The target was a bacteriocin immunity protein from Lactobacillales.

Target sequence: MAKNDKEIDILNDVINLLIQEDLTTDERSILQLAKQRLERHLYFPRIISDLEQSFTPLAMQQKLSKSLSPLYLKITSQEFKNKYQGFGYGLGMNFGGGGGNF

Starting nanobody, numbered sequentially along its chain: QVQLQESGGGLVQAGGSLRLSCAASGTIDNIVFTGWYRQAPGKEREFVAAILPSGSTKYADSVKGRFTISRDNAKNTVYLQMNSLKPEDTAVYYCAVTGREDEPYHLESYWGQGTQVTVSS

Co-folded model of the target and the binder:
Amino acid sequence: MAKNDKEIDILNDVINLLIQEDLTTDERSILQLAKQRLERHLYFPRIISDLEQSFTPLAMQQKLSKSLSPLYLKITSQEFKNKYQGFGYGLGMNFGGGGGNF
Amino acid sequence: QVQLQESGGGLVQAGGSLRLSCAASGTIDNIVFTGWYRQAPGKEREFVAAILPSGSTKYADSVKGRFTISRDNAKNTVYLQMNSLKPEDTAVYYCAVTGREDEPYHLESYWGQGTQVTVSS
């Protein structure tokens, strides 16, 4: 239900990004792999973790394309991670975290 | 509005050590990562190290094994311990916080004014 809706939401985000012309070759490859895995209904928390791991170095180097910024922020938000990643996928457990620290 | 102040720069002999500090004041919401960058004369600013809210760290290849980023949440301060310094490490070092901004929804980076590190041979 809500999980399936979010998976469709992320797939739509990826598809919309892939039709844009401002992505780098590396960014496009990362998104193409994610698209394939989403379409094959592979394990969603792993797909998201791999996207985060691939985009984080680009963001840290100040080289992430602006078009990708909203997707990156969505998948790295504490709210999203608590609900759709890791051990908690499907369980909804919220472990208190001080995410606003410096 | 977040304000960042770097300190701890200076002149040091090759092989020496320095510890940089980055103190934050103001409101910092939705931090994605905090990092150190450097810019040598005539060169572009380059990534040095970053720390995520989780405590995970990342380093540029040129500083791995020599530099360590750390955080003291009680003091709202991030540190860069620089060991085995080389003349090539000479640069102005900048602290930056990268976070989420709403309206428009985007990543935004906030920068300190920089601190000079000079490594003599």

All the structures and binding outcomes here were computational predictions, and none was measured.

## Mutant 1

We begin with K58S in CDR2 and R100M, L107T and S109Y in CDR3, which gave much lower predicted affinity than the starting design. Ser58 and Met100 kept their predecessors' partners, the target's Met60 and Leu73. But look at binder position 107. Leucine had rested against the target's Tyr72 and Leu73, with its backbone hydrogen-bonded to Ser69, and the shorter threonine held none of this. Tyr109 gained a bond to the target's Ala59 backbone, but both it and the binder's Tyr37 lost their bonds to Gln62. Either site could have contributed to the drop.

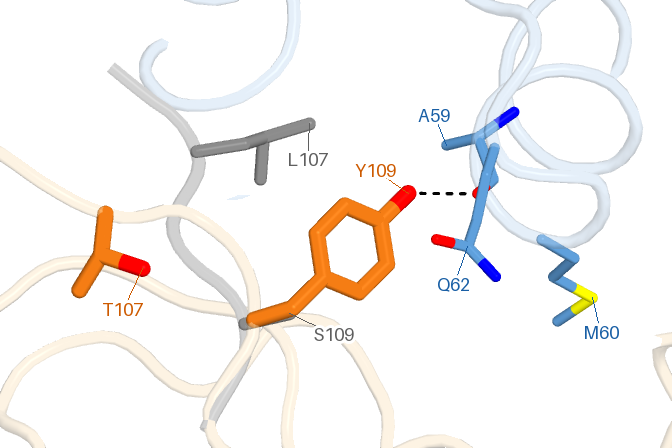
L107T and S109Y near target Ala59, Met60 and Gln62, with the old binder laid onto the new pose, old side chains gray, new ones orange and target residues blue. These views use one predicted model apiece and draw its polar contacts as dashes; the text goes by what most predictions agree on, which may be fewer bonds.

## Mutant 2

With F33Y in CDR1 and H106L and L107V in CDR3, predicted affinity was far lower, and the model found no reliable way to place the binder. Phe33 had lain against the target's Ala59 and Met60, where an added hydroxyl might lack a partner. Valine shortened the side chain facing Tyr72 and Leu73, while His106 had only grazed the target. The individual effects could not be separated.

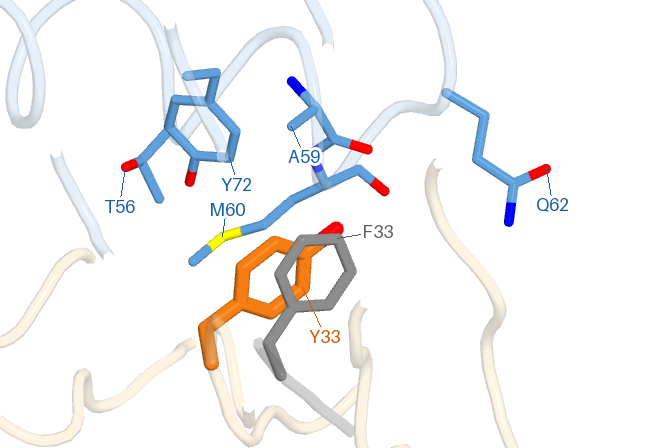
F33Y beside target Thr56, Ala59, Met60, Gln62 and Tyr72.

## Mutant 3

A single CDR2 mutation, P53R, gave higher predicted affinity and was carried forward. Proline had made no lasting contact, whereas the long arginine just reached the target's Gln78. Elsewhere, the binder's Val32 gained contact with Thr76, and its Tyr37 with Met60. So light a touch by the arginine hardly explained the gain alone; removing the rigid proline may also have let the binder settle more closely.

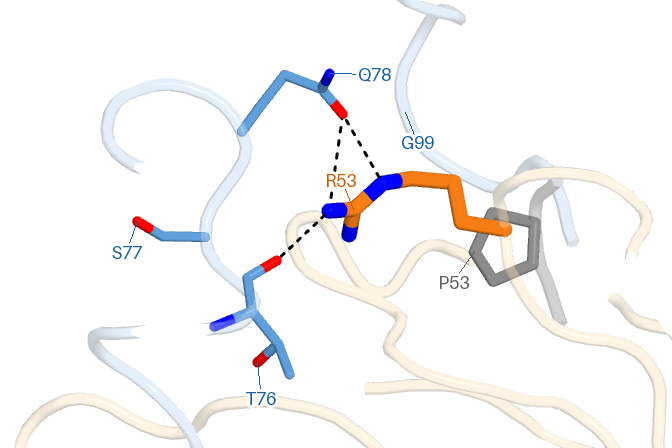
P53R near target Thr76, Ser77, Gln78 and Gly99.

## Mutant 4

Next came K58Y in CDR2 with P104S, Y105N and H106Q in CDR3, and predicted affinity was higher than for the best design so far, the P53R mutant. Lys58 had touched the target's Met60, and tyrosine's broad ring covered Thr56 as well. Asn105 kept the target's Pro70 but gave up Leu73, while Ser104 and Gln106 only brushed the surface. Wider coverage or a more flexible loop might have helped, though no single mutation could claim the credit. All four were kept.

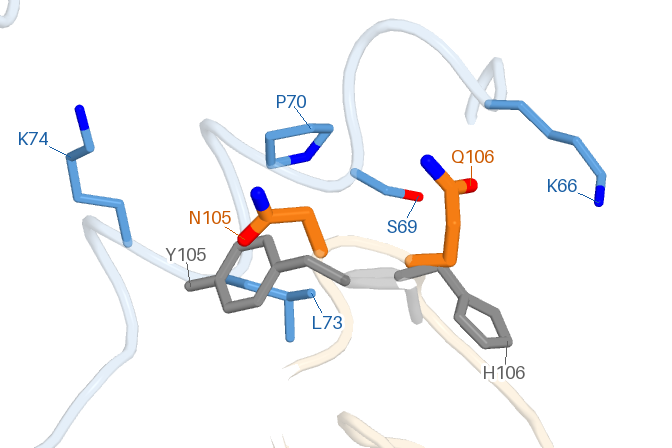
Y105N and H106Q near target Lys66, Ser69, Pro70 and Leu73.

## Mutant 5

Predicted affinity was lower with F33I in CDR1 and T98A, N105D and S109F in CDR3. Ile33 still met the target's Ala59 and Met60, and Asp105 still met Pro70. Notice what happened around the target's Gln62, though. Ala98 lost threonine's faint touch, Phe109 lay against it without serine's hydrogen bond, and the binder's Tyr37 lost its bond too. Glutamine's amide benefits from polar partners, so this was a plausible cost.

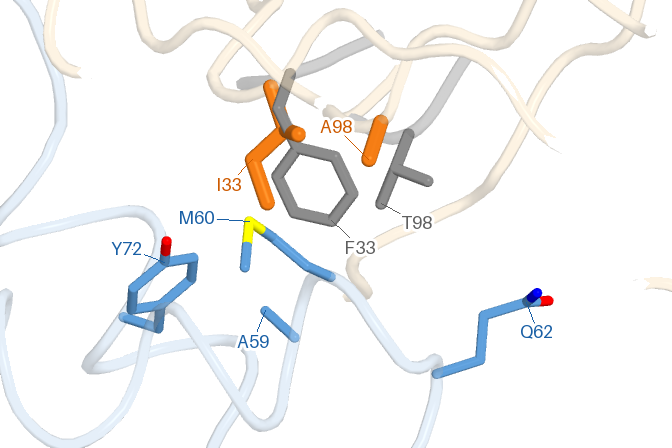
F33I and T98A near target Ala59, Met60, Gln62 and Tyr72.

## Mutant 6

N30D and I31V in CDR1, with G99A and R100K in CDR3, left predicted affinity about the same, and they were not adopted. Binder positions 30 and 31 stayed clear of the target, Ala99 lost a marginal contact, and Lys100 leaned on Leu73 as arginine had. The binder's Gln106 gained hydrogen bonds to Ser69 and the Lys66 backbone, while Leu107 lost its bond to Ser69. Those changes may have cancelled out.

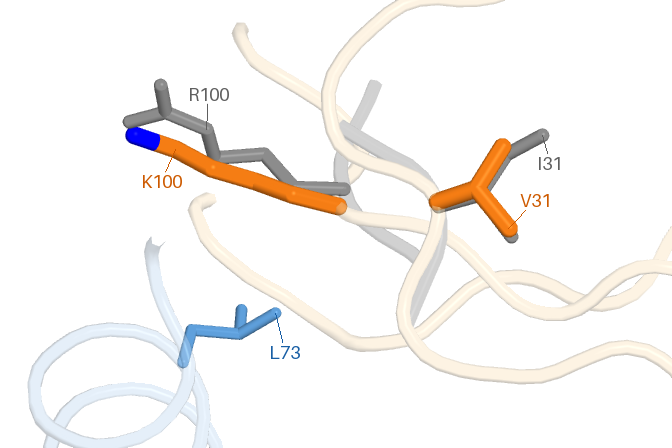
R100K and I31V, shown with target Leu73.

## Mutant 7

Now consider L107D by itself in CDR3. Predicted affinity was much lower, with no dependable model of the complex. Leucine had covered the target's Tyr72 and Leu73, and aspartate offered a shorter, charged side chain. Burying a carboxylate against such a nonpolar surface is costly, which probably contributed. Here we could assign the loss to one position.

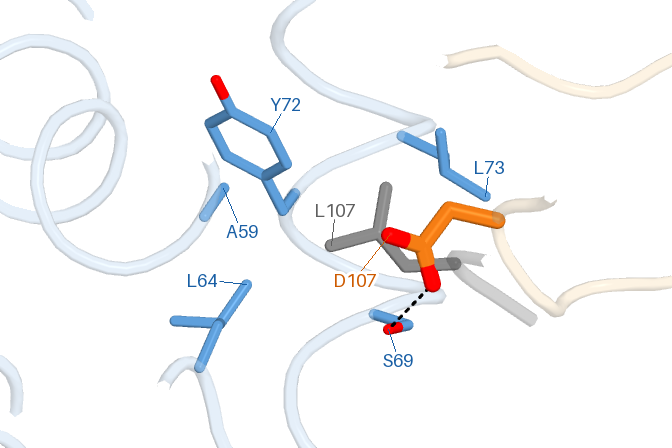
L107D near target Leu64, Ser69, Tyr72 and Leu73.

## Mutant 8

Combining F33L in CDR1, Y58W in CDR2 and L107V in CDR3 gave far lower predicted affinity and left the binding arrangement uncertain. All three new side chains were hydrophobic, yet the shapes had changed: Phe33 lost its ring beside the target's Ala59 and Met60, Tyr58 grew beside Thr56 and Met60, and Leu107 shrank beside Tyr72 and Leu73. Being nonpolar was apparently not enough.

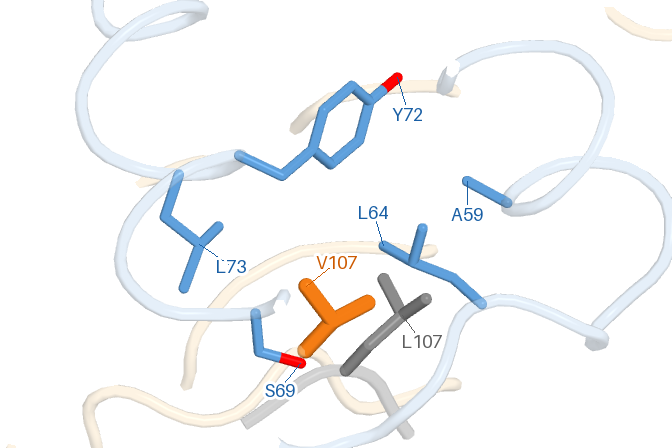
L107V near target Leu64, Ser69, Tyr72 and Leu73.

## Mutant 9

V32G, A50S and S109A, one in each CDR, produced a much lower predicted affinity and no convincing placement. Glycine removed the side chain that had touched the target's Tyr72 and Thr76. Serine put a hydroxyl at a nonpolar contact with Met60, and alanine removed the hydroxyl that had bonded to Gln62. Any of these could have mattered.

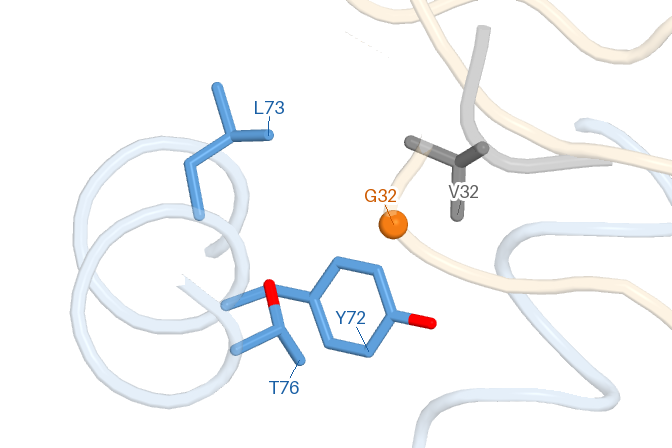
V32G beside target Tyr72, Leu73 and Thr76.

## Mutant 10

For V32F and F33L in CDR1, with R100Q and L107I in CDR3, predicted affinity was again far lower, and the model could not settle on a complex. Phenylalanine may have crowded the space valine had filled by the target's Tyr72 and Thr76. Isoleucine matched leucine's size but branched nearer the backbone, perhaps fitting Tyr72 and Leu73 less well. The old contacts of binder Phe33 and Arg100 were also altered, so the cause stayed open.

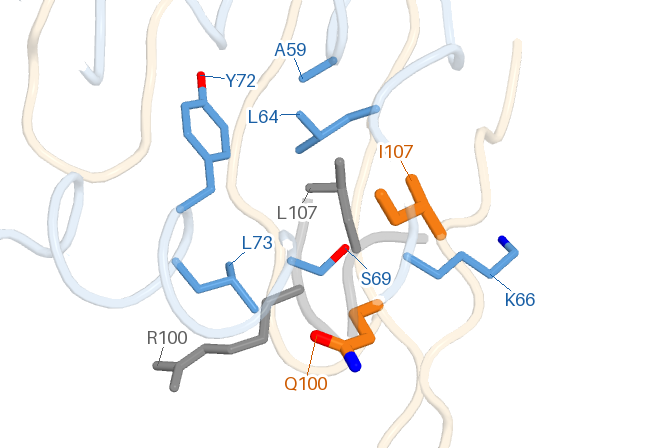
L107I and R100Q near target Lys66, Ser69, Tyr72 and Leu73.

## Mutant 11

V32T in CDR1, L52H in CDR2 and T98S in CDR3 gave much lower predicted affinity. His52 kept leucine's contact with the target's Met60, and Ser98 even gained a hydrogen bond to Gln62. But Thr32 only skimmed Tyr72 and Leu73, where valine had sat firmly against Tyr72 and Thr76. The binder's Leu107 also slipped off Leu73, and its Tyr37 off Met60. The new bond seemingly could not repay the loosened nonpolar contacts.

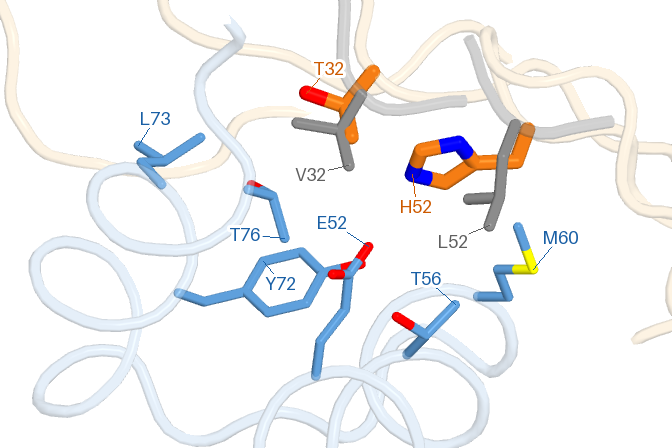
L52H and V32T near target Thr56, Met60, Tyr72 and Thr76.

## Mutant 12

Predicted affinity was far lower with F33D in CDR1, L52M in CDR2 and R100N in CDR3. Met52 and Asn100 retained the target's Met60 and Leu73, respectively. Asp33, however, lost Ala59 and put a charge against Met60, a likely penalty. The binder also lost Val32's contact with Thr76 and Leu107's bond to Ser69, although Arg53 found the backbone of the target's Gly98.

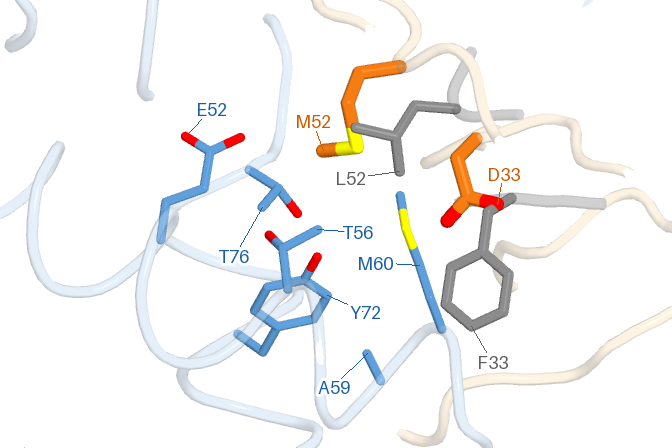
L52M and F33D near target Thr56, Ala59, Met60 and Tyr72.

## Mutant 13

Then we had F33K in CDR1 with G99D, L107Y and S109T in CDR3, for which predicted affinity was much lower and no trustworthy complex emerged. Lysine brought charge to the phenylalanine's site by the target's Ala59 and Met60, and aspartate did so near Leu73. Tyrosine added bulk by Tyr72, and threonine added a methyl group by Gln62. Both burial of charge and crowding were possible explanations.

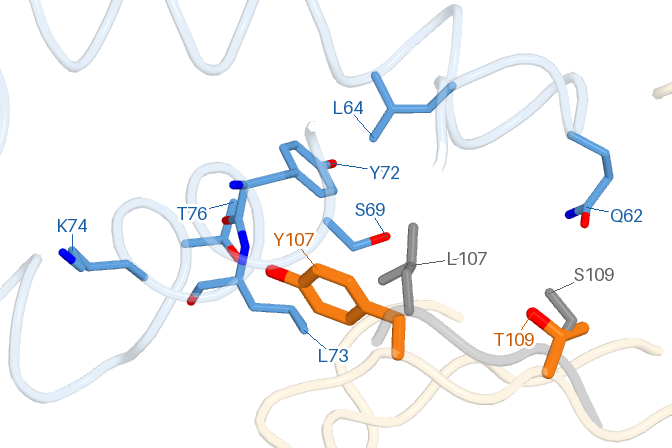
L107Y and S109T near target Gln62, Ser69, Tyr72 and Leu73, with the mutant laid onto the earlier design's pose.

## Mutant 14

N30Y in CDR1, with R100K and E101S in CDR3, gave higher predicted affinity, and this replaced mutant 4 as the best design so far. Asn30 had not engaged the target, but tyrosine lay against Leu73 and Ser77 and hydrogen-bonded to the Leu73 backbone. Lys100 kept arginine's contact with Leu73, and Ser101 stayed off the target, like the glutamate before it. Tyrosine's ring and hydroxyl offered the likeliest explanation, although it was never tested alone.

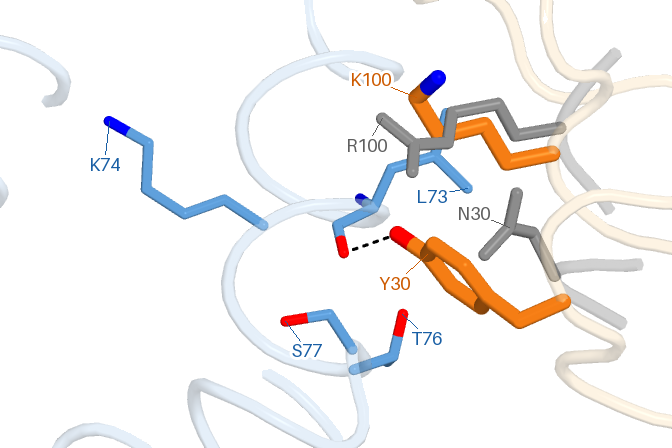
N30Y and R100K near target Leu73, Lys74, Thr76 and Ser77.

## Mutant 15

With Y58H alone in CDR2, predicted affinity was essentially unchanged, and tyrosine stayed. The smaller histidine ring kept contact with the target's Met60 but no longer reached Thr56. That suggested the Thr56 contact was worth little, a reason for caution about crediting it in mutant 4.

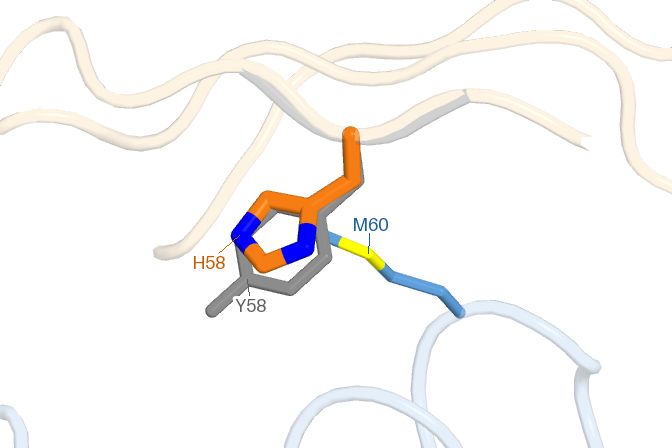
Y58H beside target Met60, with the old binder laid onto the new pose.

## Mutant 16

V32I and F33Q in CDR1, with L107F in CDR3, resulted in far lower predicted affinity and no reliable binding arrangement. Isoleucine and phenylalanine enlarged side chains that had both met the target's Tyr72, while glutamine replaced the ring against Ala59 and Met60 with a polar group. Crowding or lost hydrophobic contact could have been responsible.

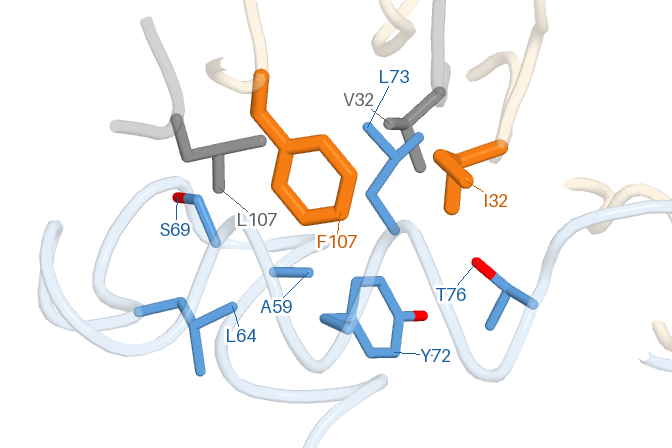
L107F and V32I near target Ser69, Tyr72, Leu73 and Thr76.

## The final design and its target

The best design overall was mutant 14, carrying N30Y, P53R, K58Y, R100K, E101S, P104S, Y105N and H106Q. Its predicted affinity was much higher than the starting design's, and its interface was modelled with confidence.

Final sequence: QVQLQESGGGLVQAGGSLRLSCAASGTIDYIVFTGWYRQAPGKEREFVAAILRSGSTYYADSVKGRFTISRDNAKNTVYLQMNSLKPEDTAVYYCAVTGKSDESNQLESYWGQGTQVTVSS

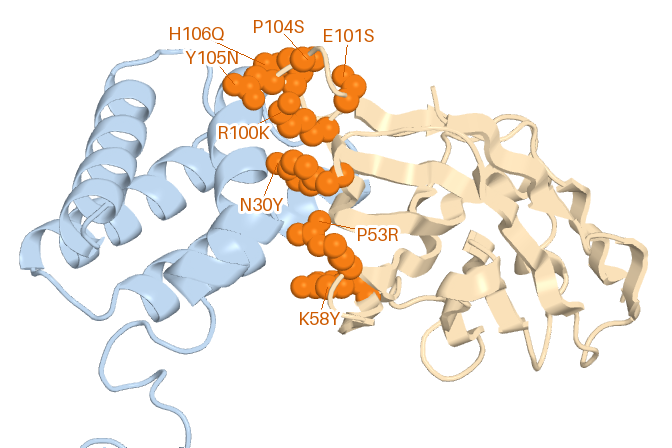
The final complex, with the target pale blue, the binder pale orange and side chains that differ from the start shown as orange spheres.

So what did the predictions favor? First, they favored close, largely nonpolar cover for two patches on the target's helices. Met60 was surrounded by the binder's Phe33, Tyr37, Phe47, Ala50, Leu52 and Tyr58. Tyr72 was met by binder Val32 and Leu107, and neighboring Leu73 by Leu107, Tyr30 and Lys100. Every mutant that altered Val32, Phe33 or Leu107 had lower predicted affinity, even with hydrophobic replacements, though only L107D was tested alone.

Second, they favored polar partners for the target's Gln62, supplied by binder Tyr37 and the small Ser109, with Trp111 alongside. Third, they favored long side chains able to hydrogen-bond at the rim: binder Tyr30 reached the Leu73 backbone, and in the final model Arg53 bonded to Gln78 and the Thr76 backbone.

There was some latitude at the edges, with tyrosine or histidine at binder position 58 and arginine or lysine at 100. What the predictions argued against was putting charge on the nonpolar patches, reshaping the side chains that fitted them, or giving up the hydrogen bonds to Gln62.